The target was the bacterial small ribosomal subunit protein bS18.

Target sequence: MAIKRPARRRVCYYCENKKEPDYKNYEELRQFMTDRARIKSRRQTGLCNKHQKRLALQIKRARQLALLPYVVV

Starting nanobody, numbered sequentially: QVQLQESGGGLVQAGGSLRLSCAASGRNFRLLSGGWFRKAPGKEREFVAAINLSDGEEYYADSVKGRFAFSRDNAKNTVYLQMNSLKPEDTAVYYCVALAELRLPSGSSVKRRYWGQGTQVTVSS

This is the structural model for those sequences.
């Protein structure tokens, strides 16, 4: 069985779409979290350093507002 | 551990008002935040409003800003959502969500998110 996803991404999602991470758009942020609700690493997200940092801040805020879950242990 | 009980939904004419309530009950918990989401048929669930109970800051979706407001009871584990100037597009099932800190028997604490069962709001034109 072959894995078909790209080996790596060259373009940050937020850069490409001219968007910024925003806690109000929590459903979009959720896609950058694992099934156990950990924030995905840069290798997993393909985001640039700037947007990865902003994503983390917005997810933290969303967690504090009960918009997103905390890590499941 | 914690249960959220919603009430206040119903049928109302456009331009009308409803007040939703969400009461939290349980043992050995403290509410950290509360909020509301809604789900309409054929649409994704969307954020409506949230309040951070530690600093009192309130957050509203752009679609409801100026029309919806939190109403606070003094020392109760209940949050209210006053919904004014209702429109047919506000028709949805409204879900209360809360973040609670639970004190475990071990003496440690955990933060958990709880959801209500939902209450139907229908706005007729």

All structures and binding effects described here were predicted by computation, not measured in a laboratory.

## Variant 1

With p.Leu99Val, binding was expected to increase relative to the starting design. In CDR3, the shorter side chain kept its contact with target Tyr70 and exchanged target Gln64 for Ala66. Binder Glu57 also gained a salt bridge to target Arg61, suggesting that less bulk let the nanobody settle differently. This variant became the baseline.

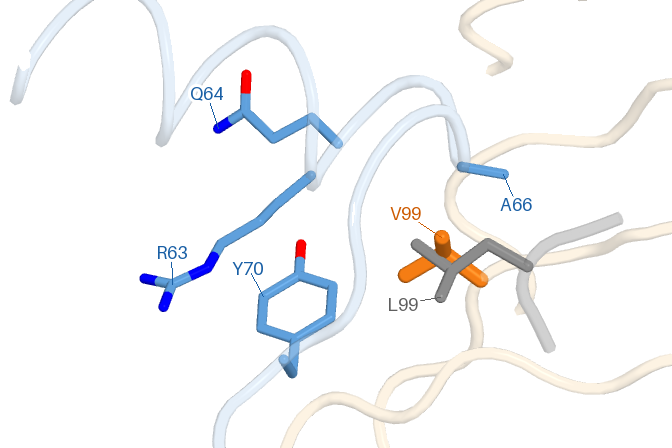
The p.Leu99Val site with target Gln64, Ala66 and Tyr70; close-ups show old side chains in gray, new ones in orange and target residues in blue. Each close-up shows one of several predicted models, with close polar atoms joined by dashes; some don't hold up in repeat predictions, and the text doesn't count them.

## Variant 2

With p.Glu57Asp and p.Val99Gly, the binder was predicted to bind less avidly, and the baseline stood. No reliable complex emerged. The shorter aspartate in CDR2 may not have reached target Arg61, while glycine left no side chain to meet target Ala66 and Tyr70.

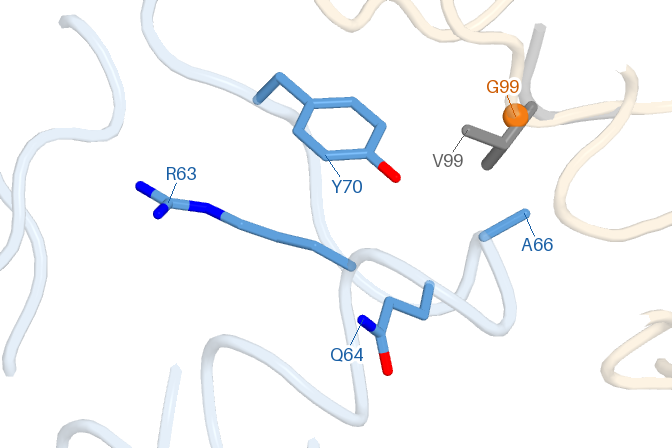
The p.Val99Gly site with target Gln64, Ala66 and Tyr70.

## Variant 3

The affinity of the p.Ser33Phe, p.Glu57Gly variant was estimated to be far below the baseline's, and it was discarded. Its placement was uncertain. In CDR1, phenylalanine removed the hydroxyl of a serine that had hydrogen-bonded to the target's Gln64 backbone, and glycine removed the salt bridge partner of target Arg61. Either loss could have mattered.

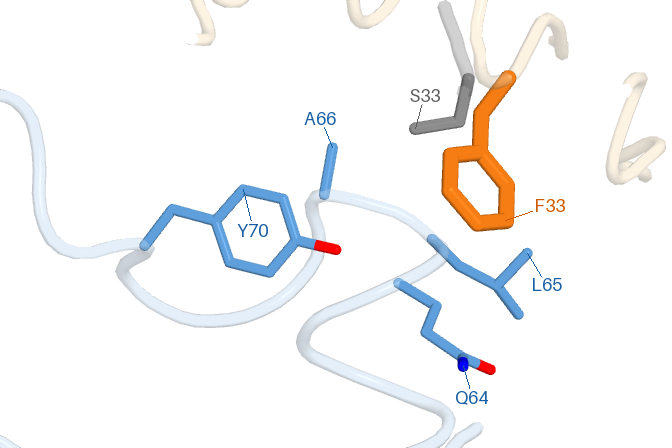
The p.Ser33Phe site with target Gln64, Leu65 and Ala66.

## Variant 4

When p.Val99Ala and p.Lys111Asn were assessed together, modelled binding was stronger, and both were carried forward. Ala99 lay against target Gln64 and Ala66, giving up Tyr70, which binder Asn111 touched as lysine had. Binder Ser33 gained contact with target Leu65. A snugger fit or less positive charge near a basic target could explain the gain.

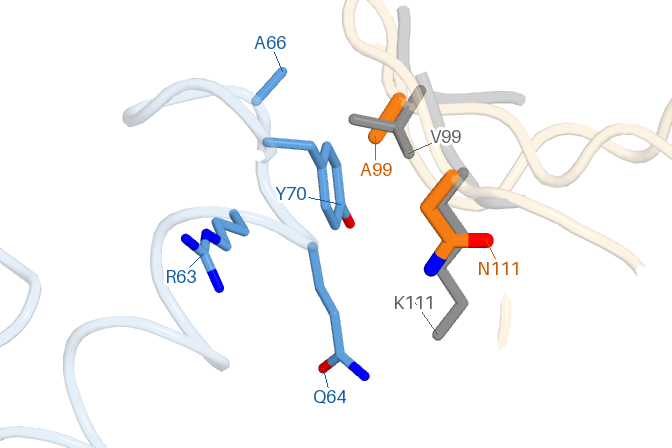
The p.Val99Ala and p.Lys111Asn sites with target Gln64, Ala66 and Tyr70.

## Variant 5

The p.Ser33Arg variant would be expected to bind much more weakly than the baseline, and was dropped. It could not be positioned reliably. Serine had fitted against the target's Gln64 backbone and Leu65, a site probably too confined for a long, charged side chain.

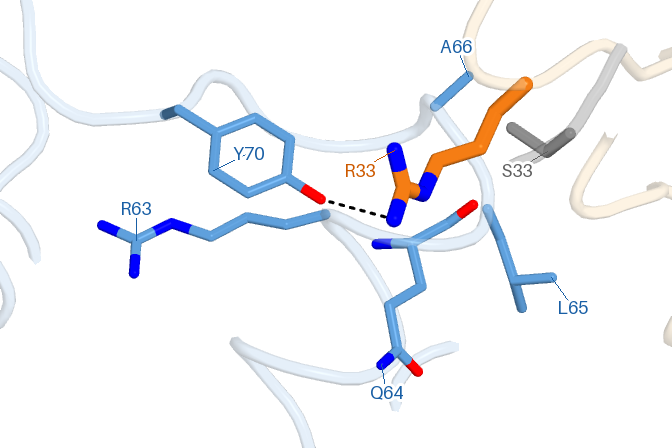
The p.Ser33Arg site with target Arg63, Gln64 and Leu65.

## Variant 6

Once p.Arg30Lys, p.Ala99Leu, p.Ser109Thr and p.Asn111Lys were introduced, expected binding fell sharply, leaving the baseline in place. Binder positions 30 and 109 made no lasting target contact before or after. Lys111 still met target Tyr70, but Leu99 shifted contact from target Ala66 to Tyr70, and binder Ser33 lost target Leu65. These two reversions to the starting residues were the likelier cause.

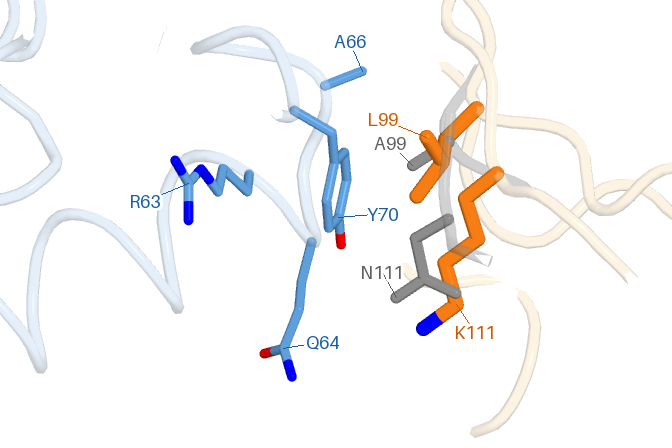
The p.Ala99Leu and p.Asn111Lys sites with target Gln64, Ala66 and Tyr70.

## Variant 7

With p.Ala99Leu and p.Arg113Gln, the binder was predicted to hold the target far less avidly, and neither was kept. No dependable arrangement was found. In CDR3, Arg113 had hydrogen-bonded to the backbone of target Ala66 and Leu67 and rested against Ala66, Leu68 and Pro69. Glutamine has less reach and fewer hydrogen-bond donors, although the returning leucine could also have been responsible.

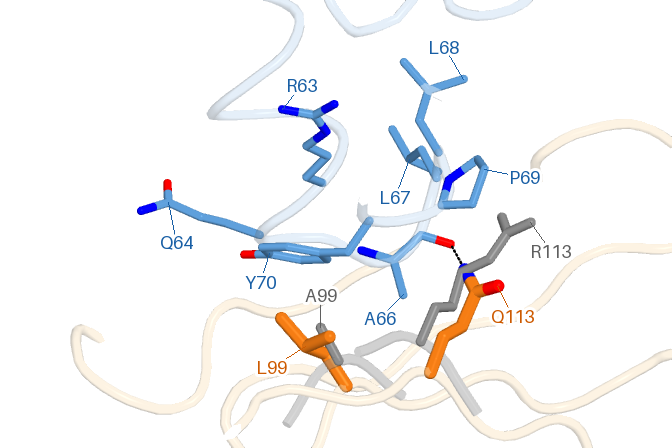
The p.Arg113Gln and p.Ala99Leu sites with target Gln64, Ala66, Leu67, Leu68 and Pro69.

## Variant 8

For p.Ser33Tyr with p.Val97Tyr, estimated affinity was much lower than the baseline's, and the pair was rejected. The binding geometry was unresolved. Binder Ser33 had adjoined target Gln64 and Leu65, and binder Val97 had met target Ala66, so the large rings plausibly crowded this stretch.

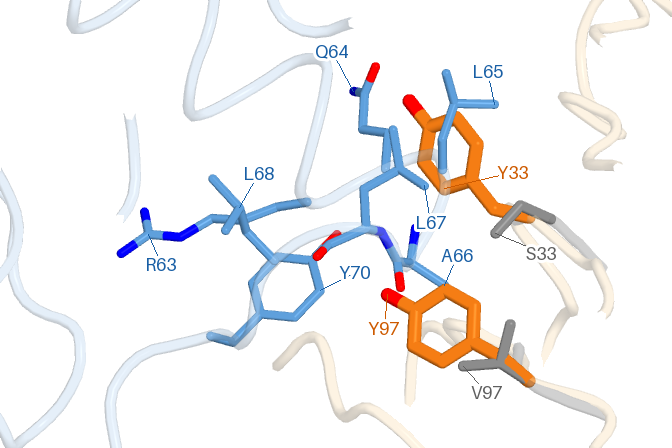
The p.Ser33Tyr and p.Val97Tyr variant superimposed on the baseline pose, with target Gln64, Leu65 and Ala66.

## Variant 9

Assessed jointly, p.Leu32Val and p.Arg112Val gave far weaker modelled binding and were not retained. No convincing complex formed. Binder Leu32 had only grazed target Gln64 and Tyr70, and binder Arg112 only Tyr70, so lost contacts did not explain the drop.

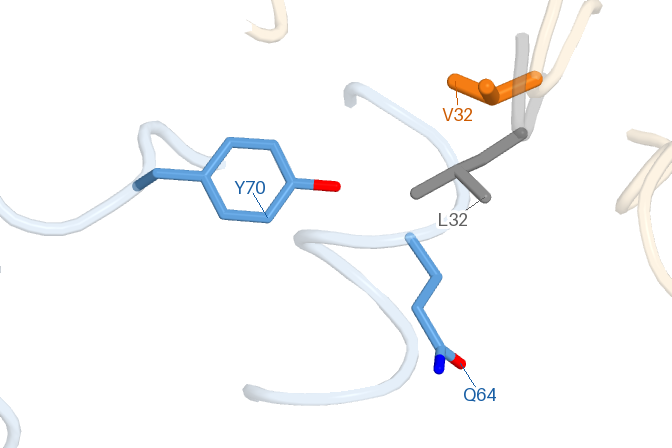
The p.Leu32Val site with target Gln64 and Tyr70.

## Variant 10

The p.Tyr59Met, p.Arg112Gly variant would be expected to bind more tightly, and it became the baseline. In CDR2, Tyr59 had by then only brushed target Tyr23, whereas the flexible, nonpolar methionine lay against target Lys24 and Leu67. Gly112 stayed marginal to target Tyr70. The new packing may have helped, as may the loss of a positive charge.

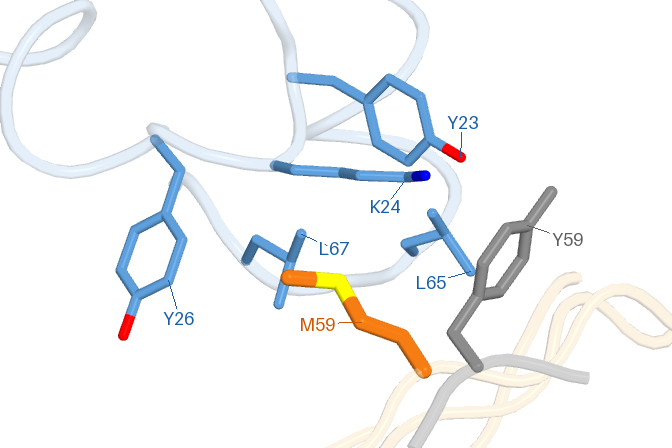
The p.Tyr59Met site with target Tyr23, Lys24 and Leu67.

## Variant 11

With p.Leu32Ile, p.Asn52Asp, p.Ala99Gly and p.Asn111Ala, binding was expected to decrease greatly, so the baseline remained. The model gave no trustworthy placement. Binder Leu32 had been peripheral, but Asn52 had contacted target Leu65, Ala99 target Gln64 and Ala66, and Asn111 target Tyr70. Trimming two contact residues and putting a charge beside a leucine could each have been costly.

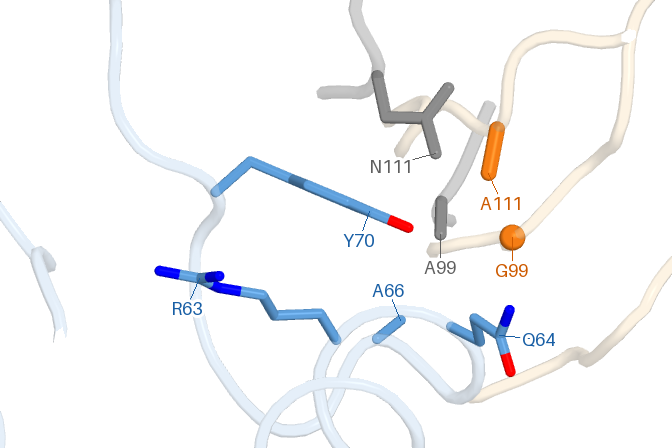
The p.Ala99Gly and p.Asn111Ala sites with target Gln64, Ala66 and Tyr70.

## Variant 12

With p.Ile51Leu and p.Ser54Glu, the binder was predicted to bind about as before, and the baseline was unchanged. Both sites lay in CDR2. Either residue at 51 only skimmed target Leu65, and neither residue at 54 engaged the target consistently.

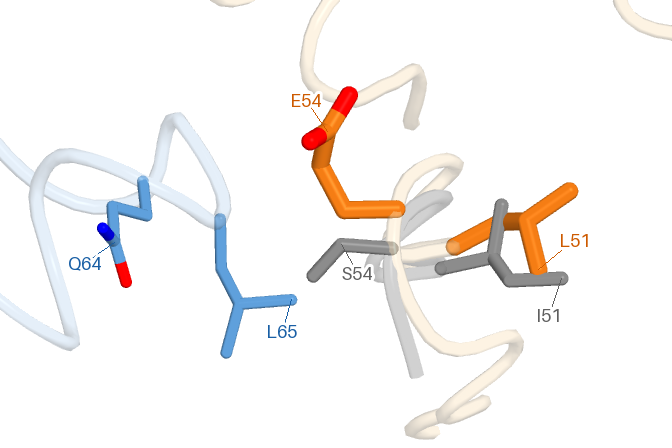
The p.Ile51Leu and p.Ser54Glu sites with target Gln64 and Leu65.

## Variant 13

The affinity of the variant carrying p.Leu32Tyr, p.Ala50Val, p.Asn52Ser and p.Gly112Asn was estimated to be higher, and all four were carried forward. Binder Tyr32 and Val50 turned glancing contacts into firm ones with target Gln64 and Leu65, respectively. Ser52 only brushed target Arg61 and Leu65, loosening asparagine's contact with the latter, and Asn112 remained marginal to target Tyr70. Fuller packing probably helped, though no mutation was isolated.

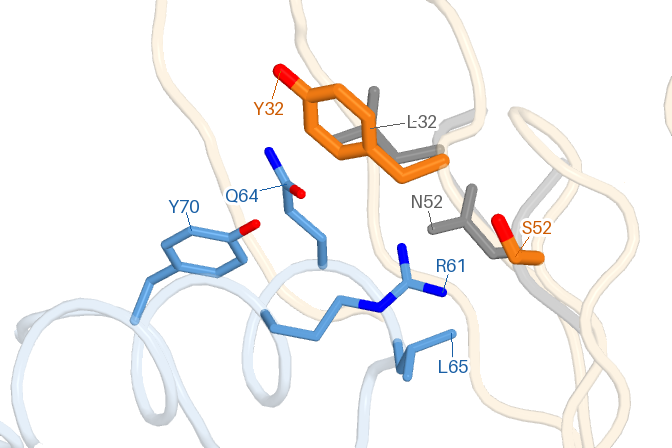
The p.Leu32Tyr and p.Asn52Ser sites with target Arg61, Gln64 and Leu65.

## Variant 14

When p.Ser54Glu and p.Ala99Leu were assessed, modelled binding was far weaker, and both were set aside. The complex was poorly defined. Binder Ser54 had lightly touched target Arg61, and Ala99 had sat against target Gln64 and Ala66. Glu54 had been tolerated on an earlier baseline, making the leucine's bulk the likelier cause.

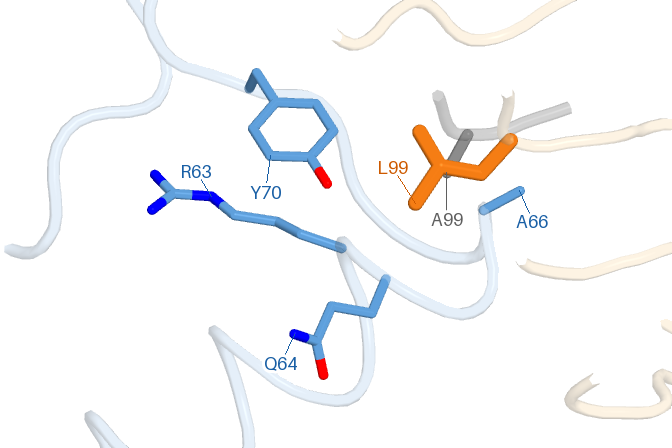
The p.Ala99Leu site with target Gln64, Ala66 and Tyr70.

## Variant 15

The p.Asn112Val variant would be expected to bind much more weakly, and was not adopted. Its position was uncertain, yet binder Asn112 had scarcely reached target Tyr70, so contacts offered little explanation. Arginine, glycine and asparagine had all been accommodated here, whereas both valine variants fared badly. Branching near the backbone may have distorted CDR3 beside Arg113.

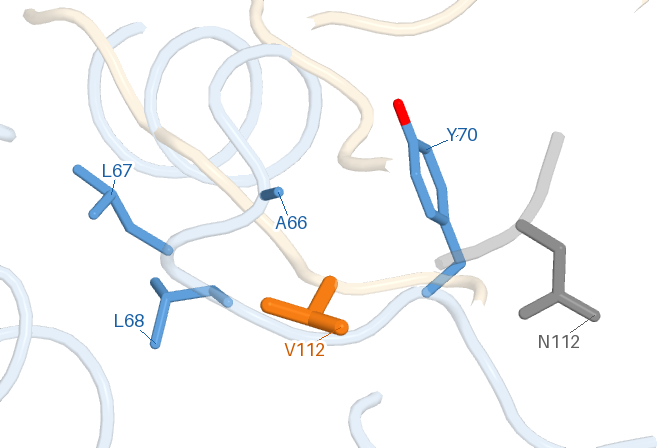
The p.Asn112Val variant superimposed on the baseline pose, with target Leu68 and Tyr70.

## Variant 16

With p.Tyr32Arg and p.Glu57Leu, binding was expected to decrease, and the baseline stood. Binder Arg32 only grazed target Gln64. Leu57 met target Leu65 but forfeited glutamate's salt bridge to target Arg61 and its hydrogen bond and packing with target Tyr23. Binder Asp55 also lost Arg61, and Met59 lost Tyr23. The new nonpolar contact apparently did not compensate.

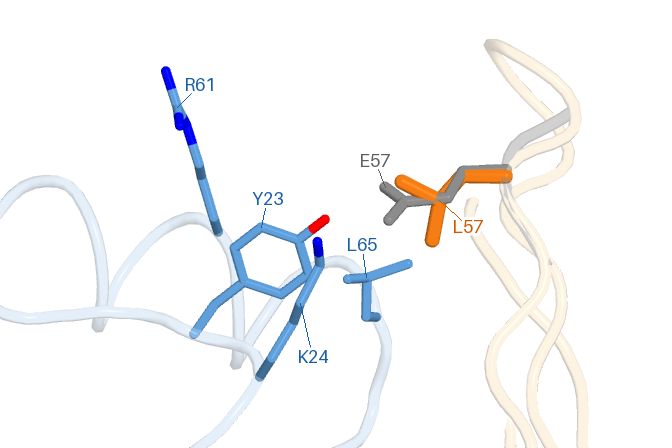
The p.Glu57Leu site with target Tyr23, Arg61 and Leu65.

## Preferences of the target

Variant 13 was the best overall, with a confidently modelled interface and far stronger predicted binding than the starting design.

Final sequence: QVQLQESGGGLVQAGGSLRLSCAASGRNFRLYSGGWFRKAPGKEREFVAVISLSDGEEMYADSVKGRFAFSRDNAKNTVYLQMNSLKPEDTAVYYCVAAAELRLPSGSSVNNRYWGQGTQVTVSS

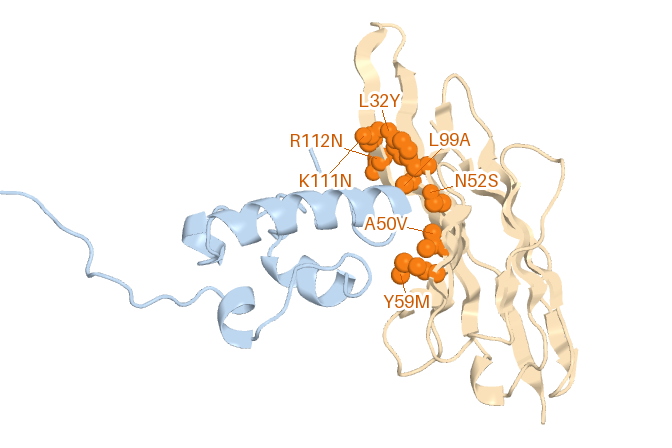
The final complex, with the target in pale blue, the binder in pale orange and side chains differing from the start as orange spheres.

The predictions favored a close fit along target residues 64–70. Small side chains suited binder positions 33 and 99, with Ser33 bonding to the target's Gln64 backbone and Ala99 meeting Gln64 and Ala66. Around them, binder Tyr32, Val50, Val97 and Asn111 covered target Gln64, Leu65, Ala66 and Tyr70, respectively, while the long Arg113 bonded to the backbone of target Ala66 and Leu67.

On the neighboring surface, the favored design offered acidic Asp55 and Glu57 to target Arg61. Nonpolar binder residues completed the interface, with Met59 against target Tyr23, Lys24 and Leu67, and framework Phe47 against target Tyr26 and Leu67.

The predictions disfavored bulk at binder position 33, leucine at 99 and valine at 112. Glycine at 99, tyrosine at 97 and replacement of Glu57 or Arg113 also accompanied losses, but only alongside other mutations.